Designing a minibinder against a Bacteroidales START-like domain

The starting design is a 65-residue minibinder that lays one of its strands alongside a strand of the target, a START-like domain-containing protein from Bacteroidales. Every structure and every effect on binding described here comes from computation, not from experiment.

Target: MTKEKFHIEYDMRNTPVAMLWSYISTAYGLKEWFADNARQTGKEVVLDWNGVEQTVQIVAIRTDKFVRYHWAEENDKSYFELRISQSELTDGTMLTVTDFAEPDDVEEAKDLWNYQIETLQRILGCV

Starting binder: MLRLVKSKKAGKDNEAEVFNMMLAKLQSLTEKGFDVELRVNEDTNTTSIFAEVDDEDEYLEVLAQ

Folding the sequences together gives this model.
Amino acid sequence: MTKEKFHIEYDMRNTPVAMLWSYISTAYGLKEWFADNARQTGKEVVLDWNGVEQTVQIVAIRTDKFVRYHWAEENDKSYFELRISQSELTDGTMLTVTDFAEPDDVEEAKDLWNYQIETLQRILGCV
Amino acid sequence: MLRLVKSKKAGKDNEAEVFNMMLAKLQSLTEKGFDVELRVNEDTNTTSIFAEVDDEDEYLEVLAQ
């Protein structure tokens, strides 16, 4: 099964890098915007939406820069990645999402990311 | 260029312990100013730390930590 890699860039305004990092790289942060609940054991984060659990595994980390997660139920090498950078145009904080989806599902996946990142932006006060 | 600094293979019963130890090492190296990246290879159950280094002297410095 061949998935398409895609990227979405979000403007996080003047959010401090360390604050954004804590929300994207920890179960404590992820449960505020990404899932209803989250708990971590080693590389595994068990995410909960309305009592339905799904597990992601951390596959790469560079502190304050990016974290990469693999859905444990997927039998391929796909992942999603949350990457922090500084905008050269605004000197503000940027968040880049990288994800994989079937070509026919890419637009739906982007819509879901937009919805979830909007929640994170509201929490951080950057809307 | 990323170069290998440390690698640890986990067994069935200590996967979380190995990961947590390597994550602590990653944080320690980051605090010392090194540009380091942790990677997990699920096929081999191995957690590794790589460092972005410019030359051999920088590489030897990170290895000495």

On the binder's second strand, L38 and V40 form backbone hydrogen bonds with target I61 and V59, respectively. The binder's first helix rests beside this pairing, with A16 against target T41, F19 against target G42, K43 and I58, L26 against target I61, and T30 against target T63. Binder D35, E37 and E52 form salt bridges with target R62, and binder D43 forms one with target K77. Each step edits the incumbent, the best design so far, and is compared with it.

1. Under the L26V/E37F/E52I variant, interaction with the target is predicted to be strongly disfavoured. The shorter V26 loses the helix's hold on target I61 at this position, although binder L23 now meets it. On the strands, F37 leans against target R62 and I52 only grazes it, where both glutamates had formed salt bridges. Lost charge pairing and lost packing are both plausible causes.

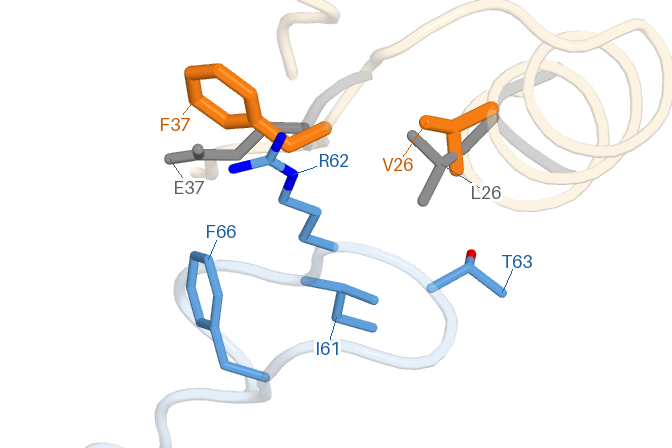
E37F and L26V near target I61, R62, T63 and F66, with old side chains in gray, new ones in orange and target residues in blue. Dashes in these pictures mark polar contacts in a single prediction; the text goes by what most predictions agree on, which may be fewer bonds.

2. The predicted affinity conferred by F19M trails that of the incumbent by a wide margin. The phenylalanine, in the first helix, covers target G42, K43 and I58; with methionine, the complex cannot be modelled reliably. Glycine leaves backbone exposed, and a flat, rigid ring probably covers such a surface better than a flexible chain does.

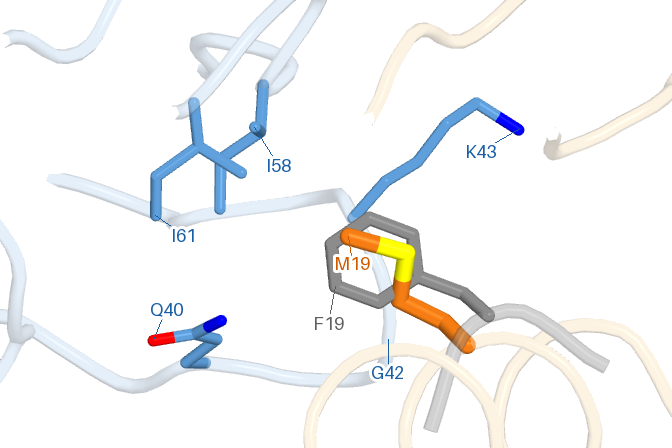
F19M beside target Q40, G42, K43, I58 and I61.

3. Versus the incumbent, L26H/V40Y/L60D is predicted to bind worse. H26 only brushes target I61, R62 and T63, so a polar ring seems a poor replacement for leucine against isoleucine. Y40 keeps valine's contacts with target K43 and V59, including the backbone hydrogen bond. Binder position 60, in the second helix, has no lasting target contact with either side chain.

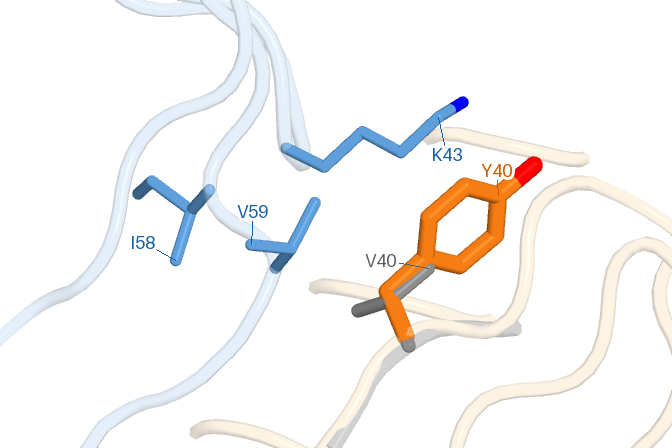
V40Y beside target K43, I58 and V59.

4. If you make R39F/V40Y/Y59F in this binder, predicted binding goes down. F39, on the pairing strand, skims target V59 and A60 just as arginine did, Y40 finds no new partner, and binder F59 stays out of the interface. A salt bridge even appears between binder E42 and target K77, so the contacts do not explain the decline.

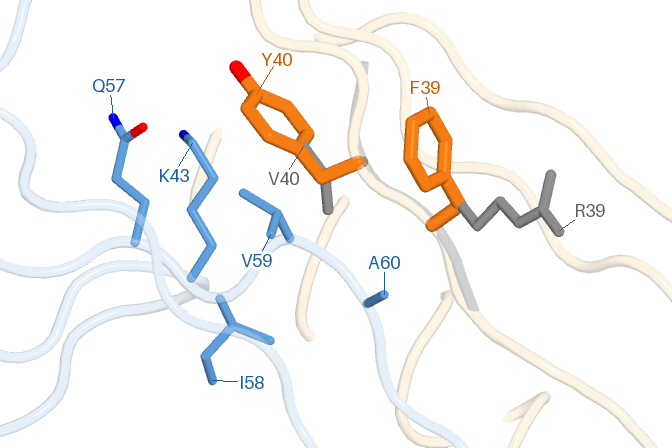
V40Y and R39F near target K43, Q57, I58, V59 and A60.

5. Under K12A/E37M/V40Y, the modelled interaction is disfavoured. Binder position 12 lies in a loop with no persistent target contact, and Y40 again reproduces valine's contacts. M37 still lies against target F66 but cannot form the salt bridge with target R62. That loss may contribute, as may the bulky tyrosine.

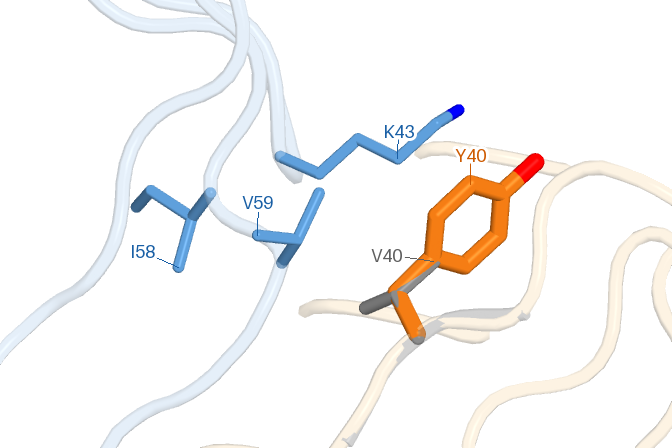
V40Y with target K43, I58 and V59.

6. The computed affinity conferred by V36A/R39L/V40F falls below the incumbent's. All three edits lie on the pairing strand. A36, like valine, is marginal to target I61 and R62, L39 settles against target A60, and F40 retains the contacts with target K43 and V59. Every variant with a ring at binder position 40 has fared worse, which suggests that compact, strand-favouring valine suits it, although that edit is never tested alone.

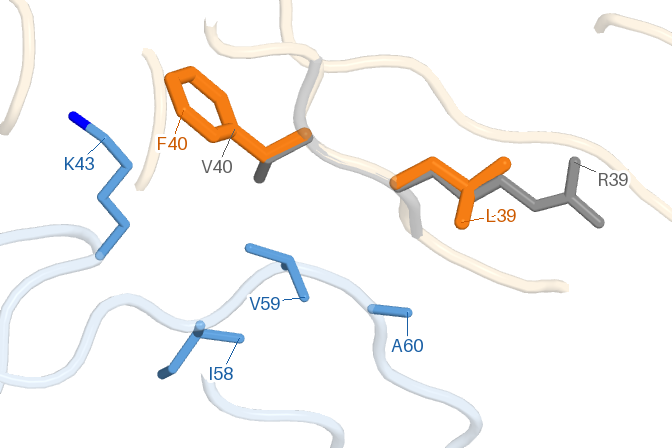
V40F and R39L near target K43, I58, V59 and A60.

7. Versus the incumbent, D35H/R39Q/E42L is predicted to bind better, and it becomes the new incumbent. In the loop after the pairing strand, E42 had hardly reached target K43 and Q57; L42 nestles against both and against target V59 and H70. Q39 remains peripheral. H35 gives up the salt bridge with target R62, binder T30 leaves target T63, and binder E15 comes near the like-charged target E44. The leucine's nonpolar packing is the likeliest source of the gain, though the edits are not separated.

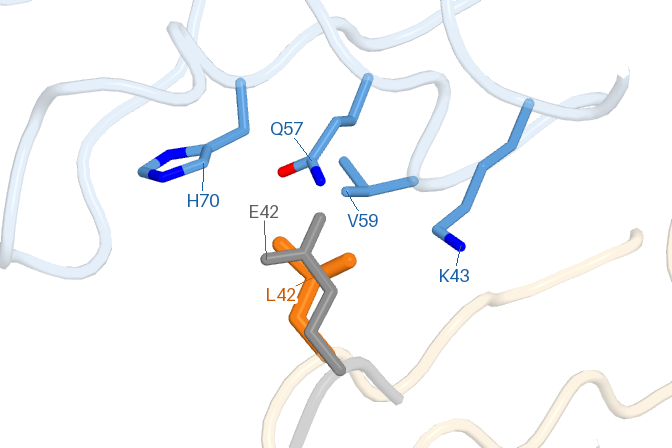
E42L among target K43, Q57, V59 and H70.

8. If you make L42M, binding is expected to go down. Methionine keeps the loop's contacts with target Q57, V59 and H70 but loses target K43, while binder T30 returns to target T63. Since both side chains are nonpolar, the result points to shape: branched leucine appears to fill this site better.

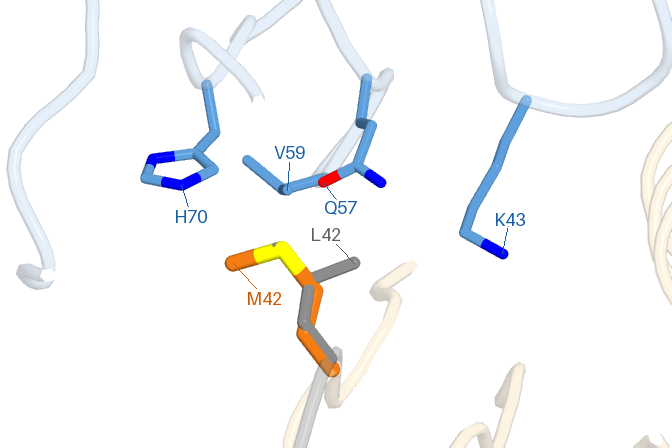
L42M among target K43, Q57, V59 and H70.

9. Under L38Y, the computed interaction is strongly disfavoured. Tyrosine preserves the strand's backbone hydrogen bond with target I61 and adds packing against that residue, and binder N45 gains a hydrogen bond to target K43. However, binder A16 parts from target T41, and binder L42 from target K43. The large ring may shift the neighbouring structure, costing more than its new contacts return.

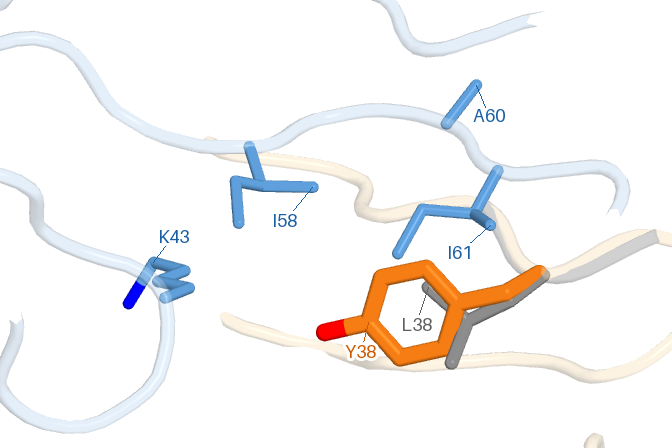
L38Y near target K43, I58, A60 and I61.

10. The predicted affinity conferred by E37D/D43Y/N45A trails the incumbent's. The shorter D37 still pairs with target R62 but no longer reaches target F66. Binder Y43 trades the loop's salt bridge with target K77 for a glancing contact, and A45 loses a faint one with target K43. These losses plausibly outweigh the relief of binder E15 moving away from target E44.

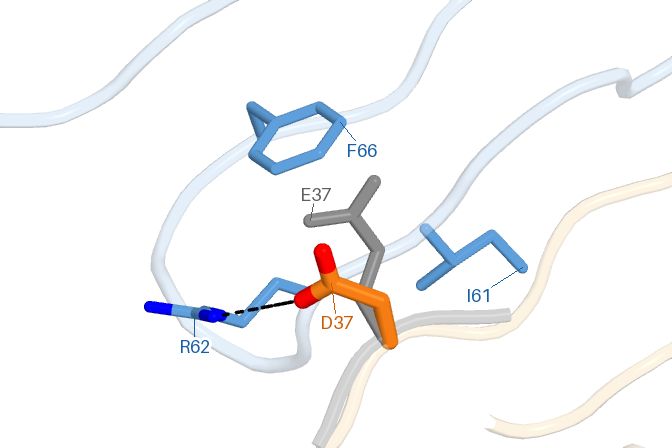
E37D near target I61, R62 and F66.

11. Versus the incumbent, L60Q is predicted to bind better, and the edit is carried forward. Neither leucine nor glutamine at this second-helix position makes lasting contact with the target, so the contacts offer no explanation. An indirect effect on the binder's own fold is possible.

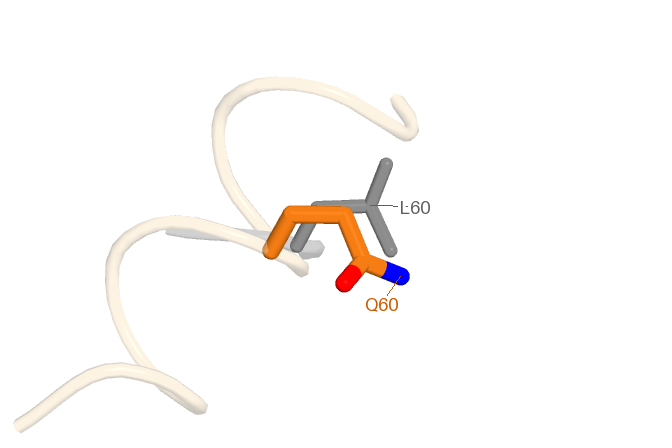
L60Q, with no target residue close enough to be drawn.

12. If you make L23F/L26F/H35D, predicted binding goes up, and all three edits pass into the incumbent. In the first helix, F23 presses against target I61, which leucine had only grazed, and F26 spans target I61 and R62. The restored D35 recovers its salt bridge with R62. Binder E37 and L38 also gain packing against target R62 and I61, respectively, while binder A16 leaves target T41 and binder E15 draws away from target E44. Nonpolar cover for the isoleucine and charge pairing for the arginine probably both help.

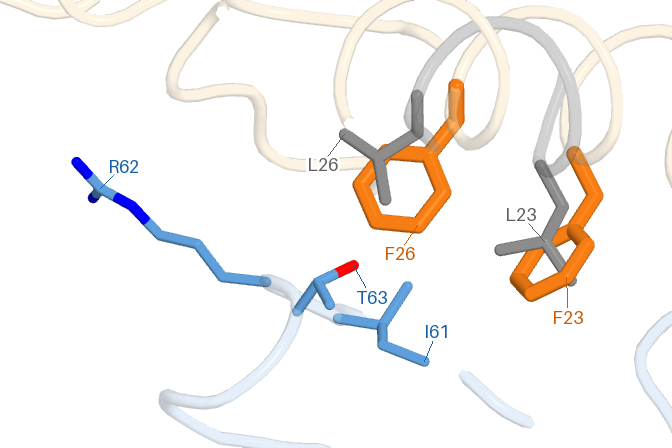
L26F and L23F beside target I61, R62 and T63.

13. Under F23Y/D35E/E37M, the interaction is predicted to be disfavoured. Y23 makes only light contact with target I61. E35 keeps its charge but loses its salt bridge with target R62, suggesting that length matters here. M37 lies against target R62 and F66 without a charge to offer. Binder E15 also approaches target E44 again, so several changes could share the cost.

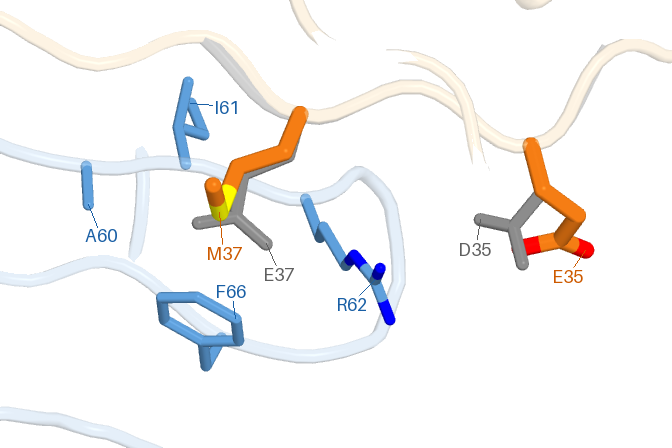
E37M and D35E near target A60, I61, R62 and F66.

14. The modelled affinity conferred by F19W/L38Q/D43Y roughly equals that of the incumbent, which is retained. W19 covers target G42, K43 and I58 as phenylalanine does, consistent with a preference for a ring there. Q38 keeps the backbone hydrogen bond with target I61 but loses the packing, binder Y43 forfeits the salt bridge with target K77, and binder E15 nears target E44. Either these losses are cheap or the larger tryptophan offsets them.

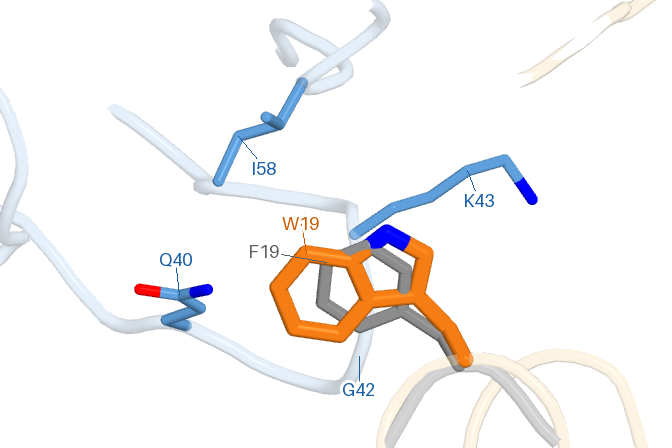
F19W beside target Q40, G42, K43 and I58.

15. Versus the incumbent, F23Y/Q39Y/D43E is expected to bind worse. This time Y23 stays against target I61, Y39 gains contact with target A60, and binder E43 maintains the salt bridge with target K77. The visible loss lies elsewhere, in the salt bridge from binder E52 to target R62. It may account for the decline, but it cannot be traced to any one edit.

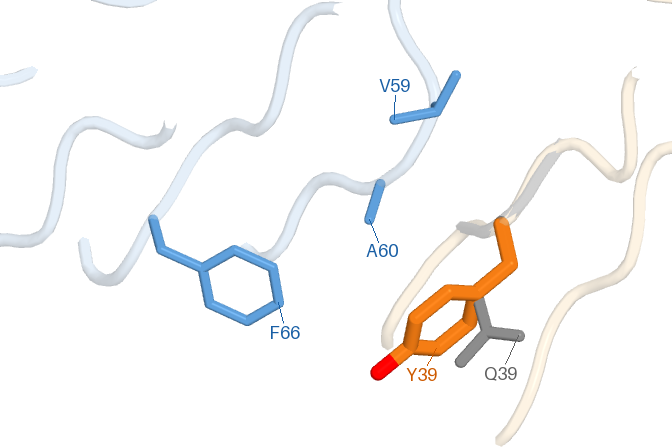
Q39Y near target V59, A60 and F66.

16. If you make E15M, predicted binding drops sharply. In the incumbent, this first-helix glutamate forms a salt bridge with target K43, which methionine merely brushes. Binder F19, one helical turn away, also loses target I58. The charge pair therefore seems to help seat this part of the helix, despite the nearby acidic target E44.

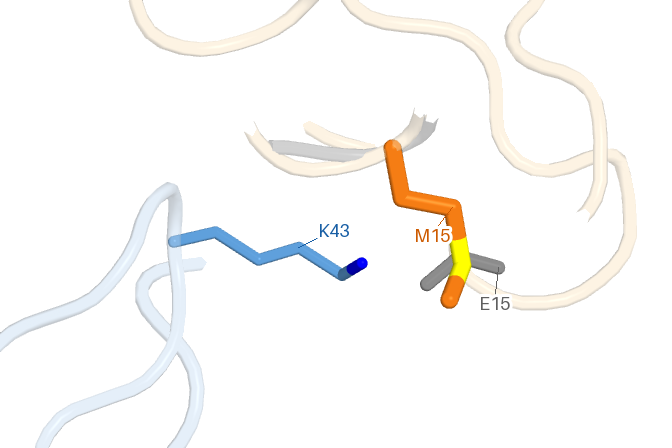
E15M beside target K43.

17. Under E52K, the computed interaction is disfavoured. The glutamate on the binder's third strand forms a salt bridge with target R62, whereas lysine places a positive charge beside it. Turning attraction into repulsion is the natural explanation, even with the other acidic residues still present.

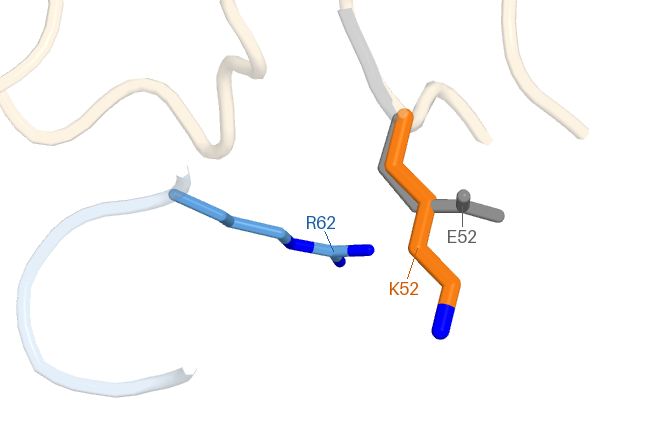
E52K beside target R62.

18. The predicted affinity conferred by F26Y about matches the incumbent's, and phenylalanine stays. Tyrosine keeps the contact with target I61 and adds hydrogen bonds to target T63, including its backbone. It gives up the packing against target R62, however, and binder F19 loses target I58. The gains and losses appear to cancel, particularly as a hydroxyl must shed water to form such bonds.

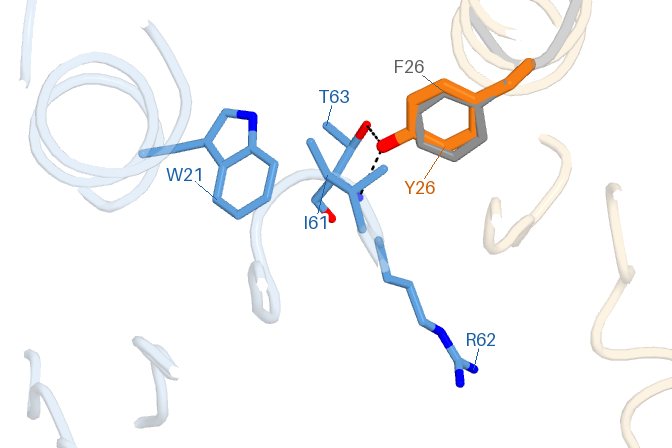
F26Y near target W21, I61, R62 and T63.

The best design overall is the one from step 12, which differs from the start by L23F/L26F/R39Q/E42L/L60Q. It is predicted to bind far better than the starting design, and its interface is modelled with confidence.

Final binder: MLRLVKSKKAGKDNEAEVFNMMFAKFQSLTEKGFDVELQVNLDTNTTSIFAEVDDEDEYQEVLAQ

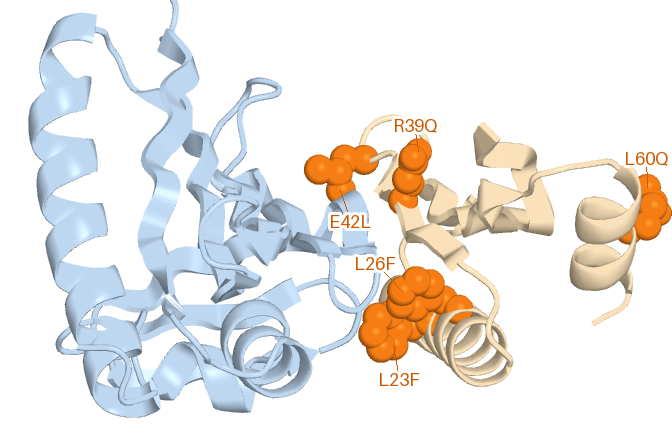
The whole final complex, with the target in pale blue, the binder in pale orange and the side chains that differ from the start as orange spheres.

The predictions favour a binder that pairs its backbone with target V59 and I61 through modestly sized residues, here L38 and V40. Around this pairing, they favour an aromatic ring at binder position 19 over target G42, K43 and I58, phenylalanines at 23 and 26 over target I61, and leucine at 42 against target K43, Q57, V59 and H70. Tyrosine serves about as well at 26. Glutamine at binder position 60 is also favoured, for reasons the interface does not reveal.

The target's basic residues call for acidic partners. Binder E15 pairs with target K43, and binder D35, E37 and E52 gather around target R62; edits made alone support E15 and E52. The evidence that binder D43 must pair with target K77 is weaker.

The changes to avoid, according to the predictions, are methionine at binder positions 15, 19 or 42, tyrosine at 38, and a positive charge at 52, facing target R62. Rings at binder position 40, tyrosine at 23, valine or histidine at 26, and replacements for E37 also look unpromising, although each is tested only alongside other edits.